Minibinder designs against a Burkholderiales MutT/nudix-family hydrolase

Target hydrolase: MEPQPHPSTPVRRSMRLVLLNGRDELLLMKVALPDRTFWCTIGGGMDAGETPQQAARRELREETGLTDRDVVWGPPVWYGEHRLQRDGVLTLHQETFLLVRTVCTDVSTDRMTEQERQVVKSFKWWSLAALKKTREFVVPPSLVRHLEPLLAGAIPSHTLQIDLGNERRPA

Starting 70-residue binder: KKKRFKYEYFDEDGKEPDVTIEVEKEDLPKVLKELKEELKKTKNHKEAKNLLAAILALESIMFKLKEEEQ

Predicted starting complex, target first:
């Protein structure tokens, strides 16, 4: 059982994009940190004062170069929380996953922030079959479990709470 | 029998359009599948975007359906 948050526990909110192309392939980005490498959905932390919509649009443009003209926005299909401890400080991470669809396959990193450029190594459109077969680390660990019914047309009737797993899988 | 569904989804400029669709509840998964199959055949970019919008509208309806049946 995780400890209950202290009143001063910092919260980090993120908007994640389940961005699907016309072939139902999911866009993931490869992140390489000093001690771990993994694939995750595009998206990231909300800036101070942003609405969820603003954060989602900004992250889309920064990481892919796509704008509202290039996508169709859908509902927040998944939500997850996990607690991470860094330097003795427990932080509550809250992640909301929006379903988003596009006809575009070309993405641009021209607007990516310098911090992201340092750790984001590549982008790839992943089929469900490829995700099921890969030995590479994909986060969240529950991704395939929840993506498969979504792609089969079993759309959740409300935002599903999903397991985000531990902070990091071993590299 | 057909039902009118009103739904909200994430939209451009932060506005929530009022979209109305008349489809029988039990037909939603079938229509969704048919739209996806039509998308695979479509070569026209504008038509493909229209199909994606229809697909996501149906997915959004299915997402909210339980809340509206109360």
């Amino acid at each position: 059982m995780e400890p209950q948050p202290h009143p001063s526990t910092p919260v980090r909110r993120s908007m994640r994009l389940v961005l699907l192309n016309g072939r139902d392939e999911l866009l993931l980005m490869k992140v390489a940190l000093p001690d771990r490498t993994f694939w995750c959905t595009i998206g990231g932390g909300m800036d101070a004062g942003e609405t969820p919509q603003q954060a989602a649009r900004r992250e889309l443009r920064e990481e892919t170069g796509l704008t509202d003209r290039d996508v169709v926005w859908g509902p927040p299909v998944w939500y997850g929380e996990h607690r991470l401890q860094r330097d003795g400080v427990l932080t509550l991470h809250q992640e909301t996953f929006l379903l988003v669809r596009t006809v575009c396959t070309d993405v641009s990193t021209d607007r990516m922030t310098e911090q992201e450029r340092q750790v984001v190594k590549s982008f790839k459109w992943w089929s469900l079959a490829a995700l099921k077969k890969t030995r590479e680390f994909v986060v969240p660990p529950s991704l395939v479990r929840h993506l498969e019914p979504l792609l089969a047309g079993a759309i959740p009737s409300h935002t599903l709470q999903i397991d985000l797993g531990n902070e990091r899988r071993p590299a | 029998k057909k039902k009118r569904f009103k739904y909200e989804y994430f939209d451009e400029d932060g506005k929530e359009p009022d979209v109305t669709i008349e489809v029988e509840k039990e037909d939603l998964p079938k229509v969704l599948k048919e739209l996806k199959e039509e998308l695979k055949k479509t070569k026209n970019h504008k038509e493909a975007k229209n199909l994606l919008a229809a697909i996501l509208a149906l997915e959004s309806i299915m997402f909210k359906l339980k809340e509206e049946e109360q």

The site centered on the target's strand residues V72, W73, L99 and R101, bordered by loops carrying G22, V103 and I155 to H158. The binder's second helix lay across this largely nonpolar surface, with its first helix and first strand at the edges. All structures and outcomes here were computed, not measured. The starting binder served as the first lead.

1. D13S with E59L was predicted to bind more loosely than the current lead. Loop residue D13 had no stable contact, but E59, in the second helix, had formed a salt bridge with target R101 and touched target L99 and I155. Leucine cannot pair with arginine, a plausible cost, although the variant could not be placed reliably.

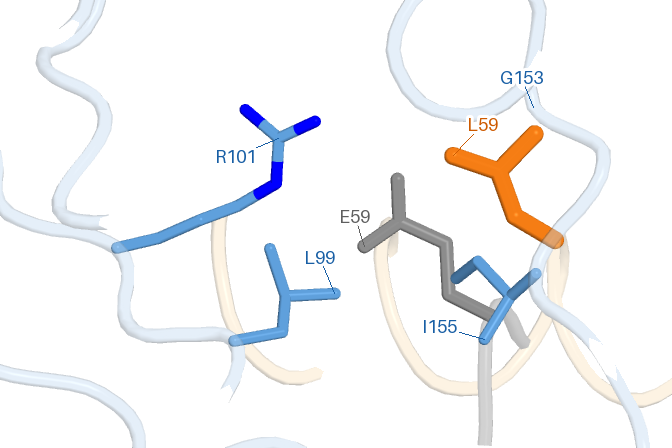
E59L near target L99, R101 and I155, with the old side chain gray, the new one orange and target residues blue. Here and below, any dashes link polar atoms that lie close in one sampled model; only those that persist from model to model count as bonds in the text.

2. With L32W and L56T, modelled engagement of the target intensified greatly, making this the current lead. In the first helix, L32 had only grazed the target, whereas the broad tryptophan ring rested against target A152 and G153. In the second, L56 had touched target V72, W73, G74, L99 and R101, and the smaller threonine kept only V72. The added ring or reduced central bulk may have helped.

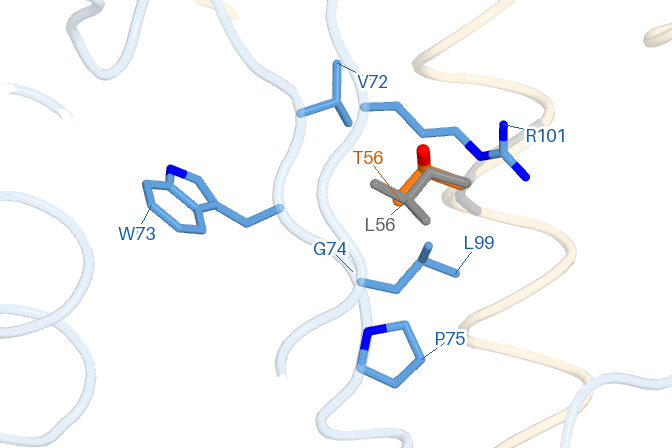
L56T beside target V72, W73, L99 and R101.

3. M62E with E67P was estimated to diminish binding sharply. M62, late in the second helix, had lain against target I155, while glutamate met target S157 instead. A charge is a poor partner for isoleucine. Position 67 made no lasting contact either way, but proline may have disturbed the helix end.

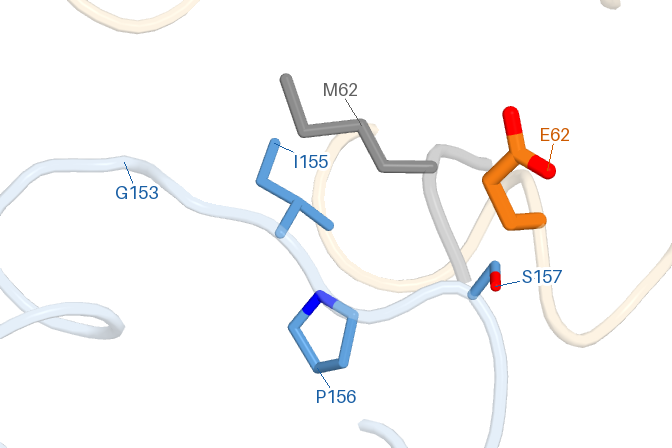
M62E near target I155 and S157.

4. Given D11T and E67D, the complex was expected to form about as readily, and the lead stayed. Neither position, in the first strand and second helix respectively, held a contact before or after, which fitted the outcome.

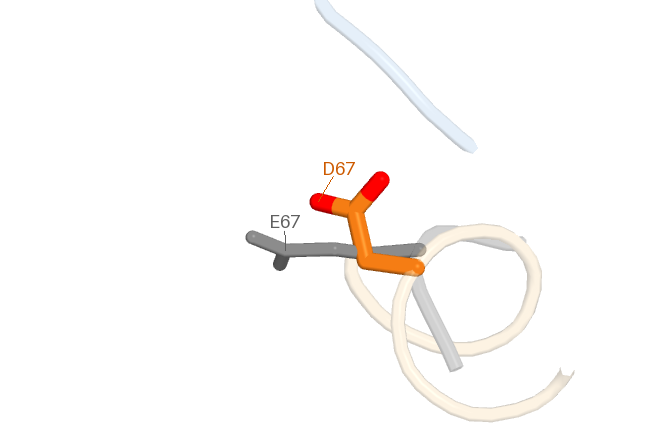
E67D, with no target residue close enough to draw.

5. For E59R with M62I, predicted binding got much worse. Both original residues had touched target I155, and E59 had paired with target R101. Arginine would put a positive charge beside that positive residue, suggesting repulsion, but no trustworthy pose emerged to confirm this.

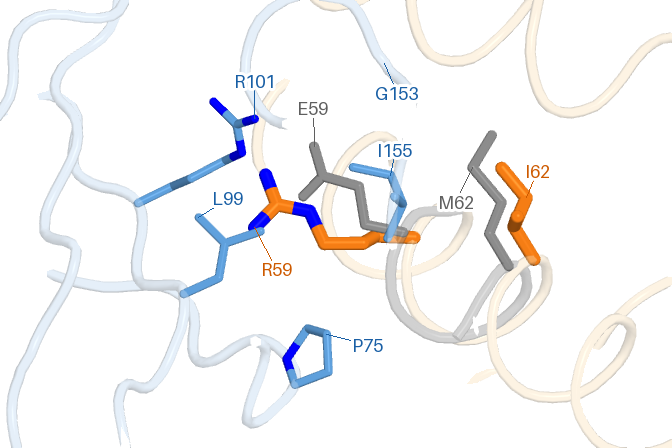
E59R and M62I laid onto the earlier pose, near target L99, R101 and I155.

6. K36A with F63W was predicted to bind far more loosely than the current lead. Alanine removed the first helix's salt bridge to target D24. Near the end of the second helix, tryptophan retained phenylalanine's contacts with target P75, P76 and H158, and added hydrogen bonds to target T159 and the P76 backbone. The lost charge pair or the larger ring may have outweighed those bonds.

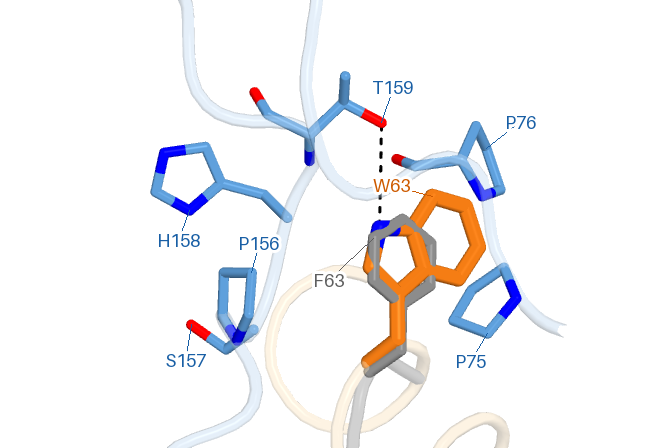
F63W among target P75, P76, H158 and T159.

7. Modelled engagement intensified with F10Y and L52A, and both were kept. Position 10, in the first strand, had no consistent contact before or after. L52, in the second helix, had pressed against target R101, T102 and V103, whereas alanine only skimmed the surface. Elsewhere, binder K36 gained a hydrogen bond to the target L151 backbone, and binder E59 reached target L99. A smaller side chain may have let the helix settle better.

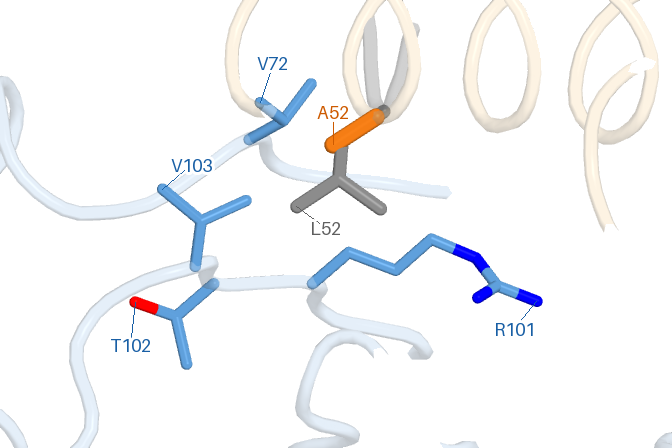
L52A facing target V72, R101, T102 and V103.

8. P17A with L39W was estimated to boost binding and became the current lead. Position 17, in the second strand, stayed out of contact. In the first helix, L39 had reached only target G22, while tryptophan also covered target N21, R101, T102 and V103, probably burying more surface. Binder Y7 gained a hydrogen bond to the target W73 backbone as well.

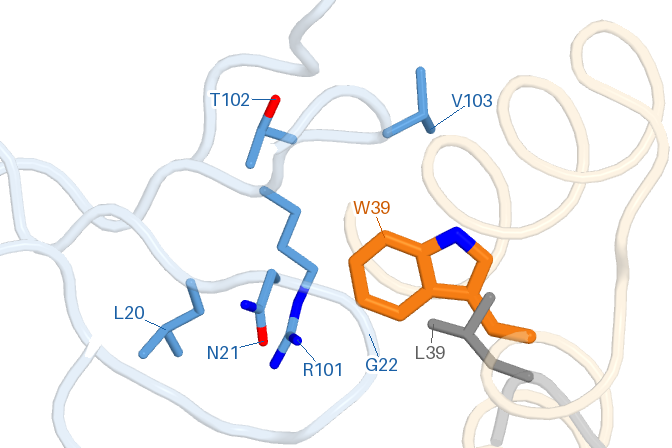
L39W against target N21, G22, R101 and V103.

9. With M62R and F63A, the complex was expected to form less readily. Arginine gave up methionine's contact with target I155 and only brushed target A152 and G153. Alanine touched target I155 and S157, leaving the ring's former partners, target P75, P76, H158 and T159. Thinning two neighboring nonpolar contacts together may have been too costly.

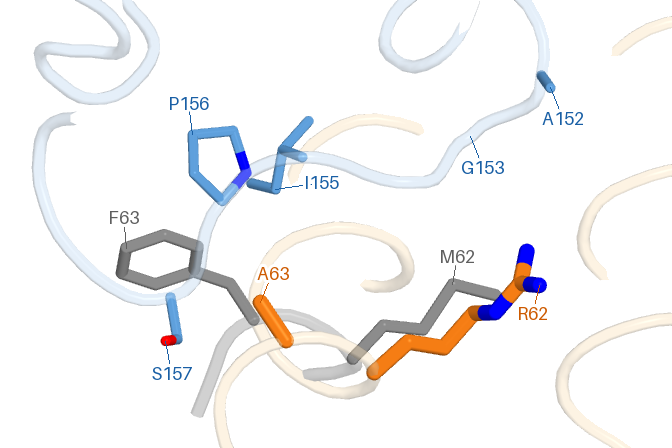
F63A and M62R near target G153, I155 and S157, with the old binder laid onto the new pose.

10. For K49E, A53F and F63I, all in the second helix, predicted binding got much worse. K49 had hydrogen bonded to the backbone of target D68, R69 and V71. Glutamate, which cannot donate such bonds and may be repelled by that acidic stretch, touched only target V103. F53 merely grazed target V72, as alanine had. I63 kept target P75 and reached I155 and S157, but lost the ring's other partners.

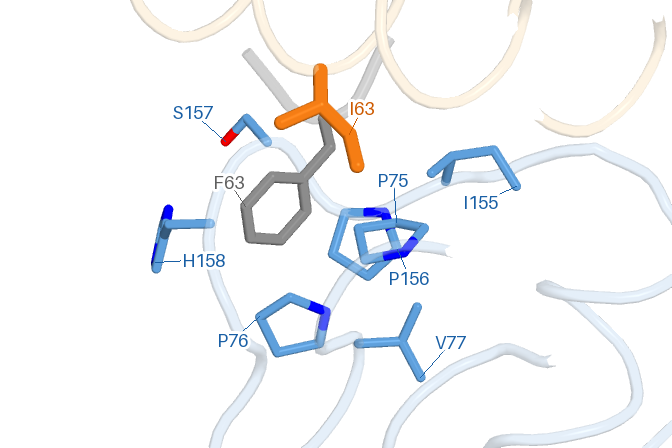
F63I near target P75, I155 and S157.

11. F63N with K66N was predicted to bind more loosely than the current lead. N63 touched target P75 and hydrogen bonded to the target P156 backbone, while position 66, a turn further along, still met target S157. The new polar bond apparently did not repay the loss of the ring's wider contact.

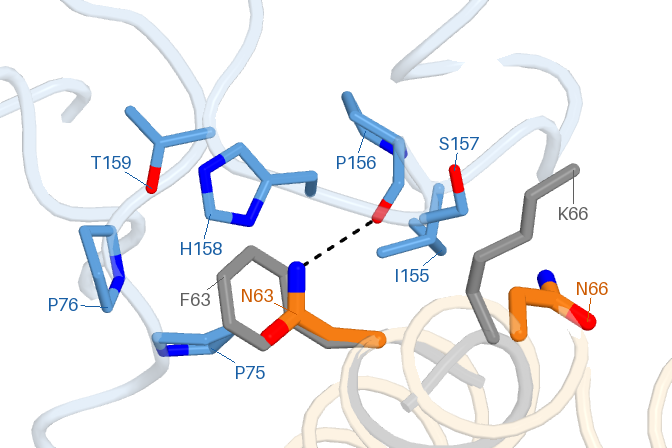
F63N and K66N near target P75, P156 and S157.

12. Modelled engagement waned with T56V and F63R. Valine kept target V72 and added target R101, but lacked threonine's hydroxyl. R63 hydrogen bonded to the backbone of target P76, P156 and S157, while binder M62 lost target I155. Holding a flexible, charged side chain against this proline-rich patch may have cost more than its bonds returned.

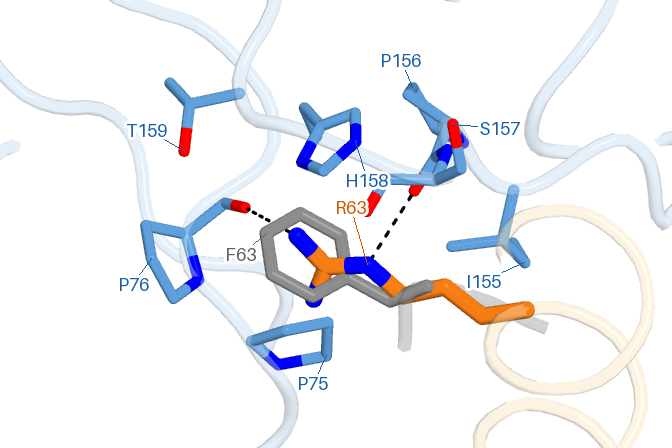
F63R among target P75, P76, P156 and S157.

13. Y10H, E59I and F63L were estimated to diminish binding sharply. In the lead, Y10 had by then hydrogen bonded to target R57 and touched target D68, E59 had paired with target R101, and F63 had covered target P75 and P76. The new pose was too uncertain to interpret, as in both earlier designs that replaced E59.

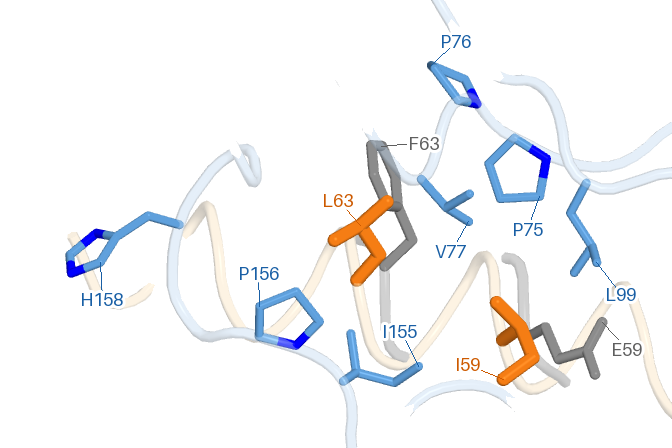
F63L and E59I near target P75, L99 and I155.

14. With W39L and F63A, the complex was expected to form far less readily. Leucine kept only target G22 from tryptophan's broad footprint, and A63 touched only target I155. Binder M62 and K66 also lost their contacts with target I155 and S157. Removing both rings probably left too little surface buried.

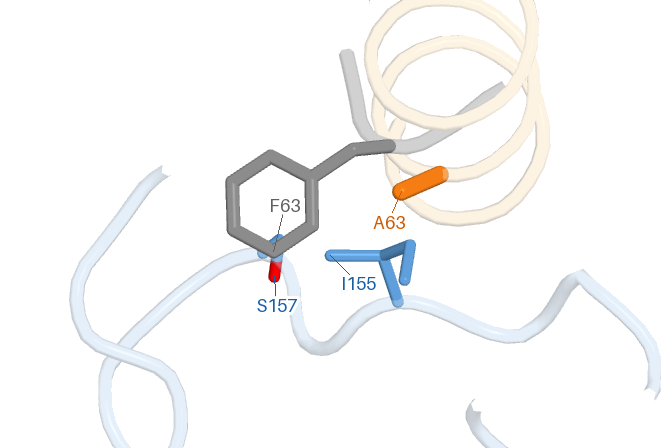
F63A near target I155 and S157, with the old binder laid onto the new pose.

15. For K49L with S60V, predicted binding got better, and the design became the current lead. Leucine gave up lysine's backbone hydrogen bonds but lay against target R69 and V103. Position 60, also in the second helix, still only brushed target P75. Binder H45 gained a hydrogen bond to the target R69 backbone, and binder A52 and A53 closed on target V72. Nonpolar contact thus seemed a workable substitute for lysine's bonds.

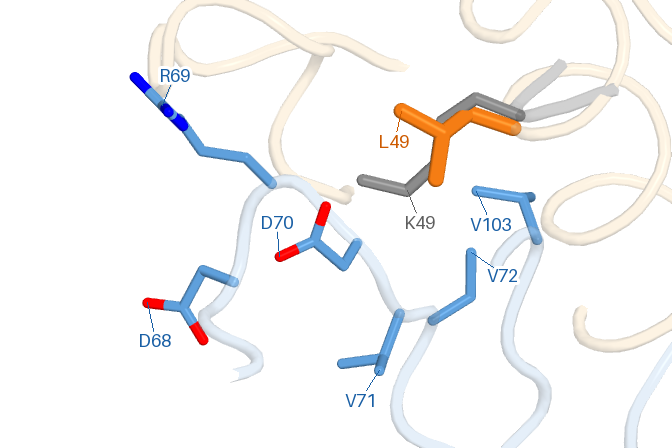
K49L beside target R69, V71, V72 and V103.

16. D13H, W39F and F63A were predicted to bind more tightly than the current lead and were kept. Position 13 still only grazed target R69. F39 retained target G22 but lost target N21 and R101, and A63 traded the ring's contacts for target I155 and S157. Binder Y10 gained target W73, W32 gained target L151, and A52 gained target R101. These contacts did not clearly explain the gain, especially as F63A had appeared in two losing designs.

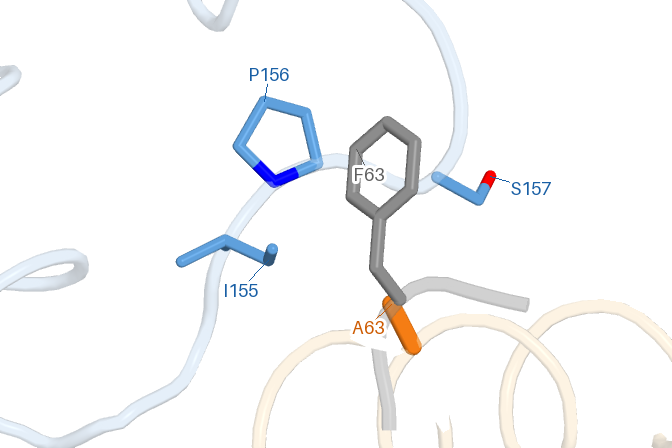
F63A near target I155, P156 and S157, with the old binder laid onto the new pose.

Design 16 was the best overall, with a confidently modelled interface and far stronger predicted binding than the start. It carried F10Y, D13H, P17A, L32W, L39F, K49L, L52A, L56T, S60V and F63A.

Final binder: KKKRFKYEYYDEHGKEADVTIEVEKEDLPKVWKELKEEFKKTKNHKEALNLAAAITALEVIMAKLKEEEQ

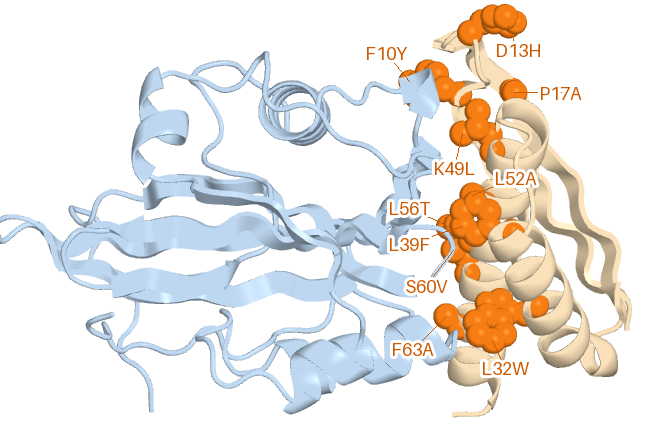
The final complex, with the target pale blue, the binder pale orange and side chains that differ from the start as orange spheres.

No mutation was tested alone, so the preferences remained inferences. The predictions favored keeping two salt bridges, binder E59 to target R101 and, on thinner evidence, binder K36 to target D24. They favored small central residues, A52 and T56, over target V72 and R101, with leucine at binder position 49 against target R69 and V103. At the edges they favored aromatics: W32 against target L151 to G153, tryptophan or phenylalanine at 39 by target G22, and Y7 and Y10 by target W73. Binder position 63 depended on context, with phenylalanine serving most leads and alanine the last. The changes to avoid were replacing E59, placing glutamate at 49 or a charge at 62, and trading the ring at 63 for a polar side chain.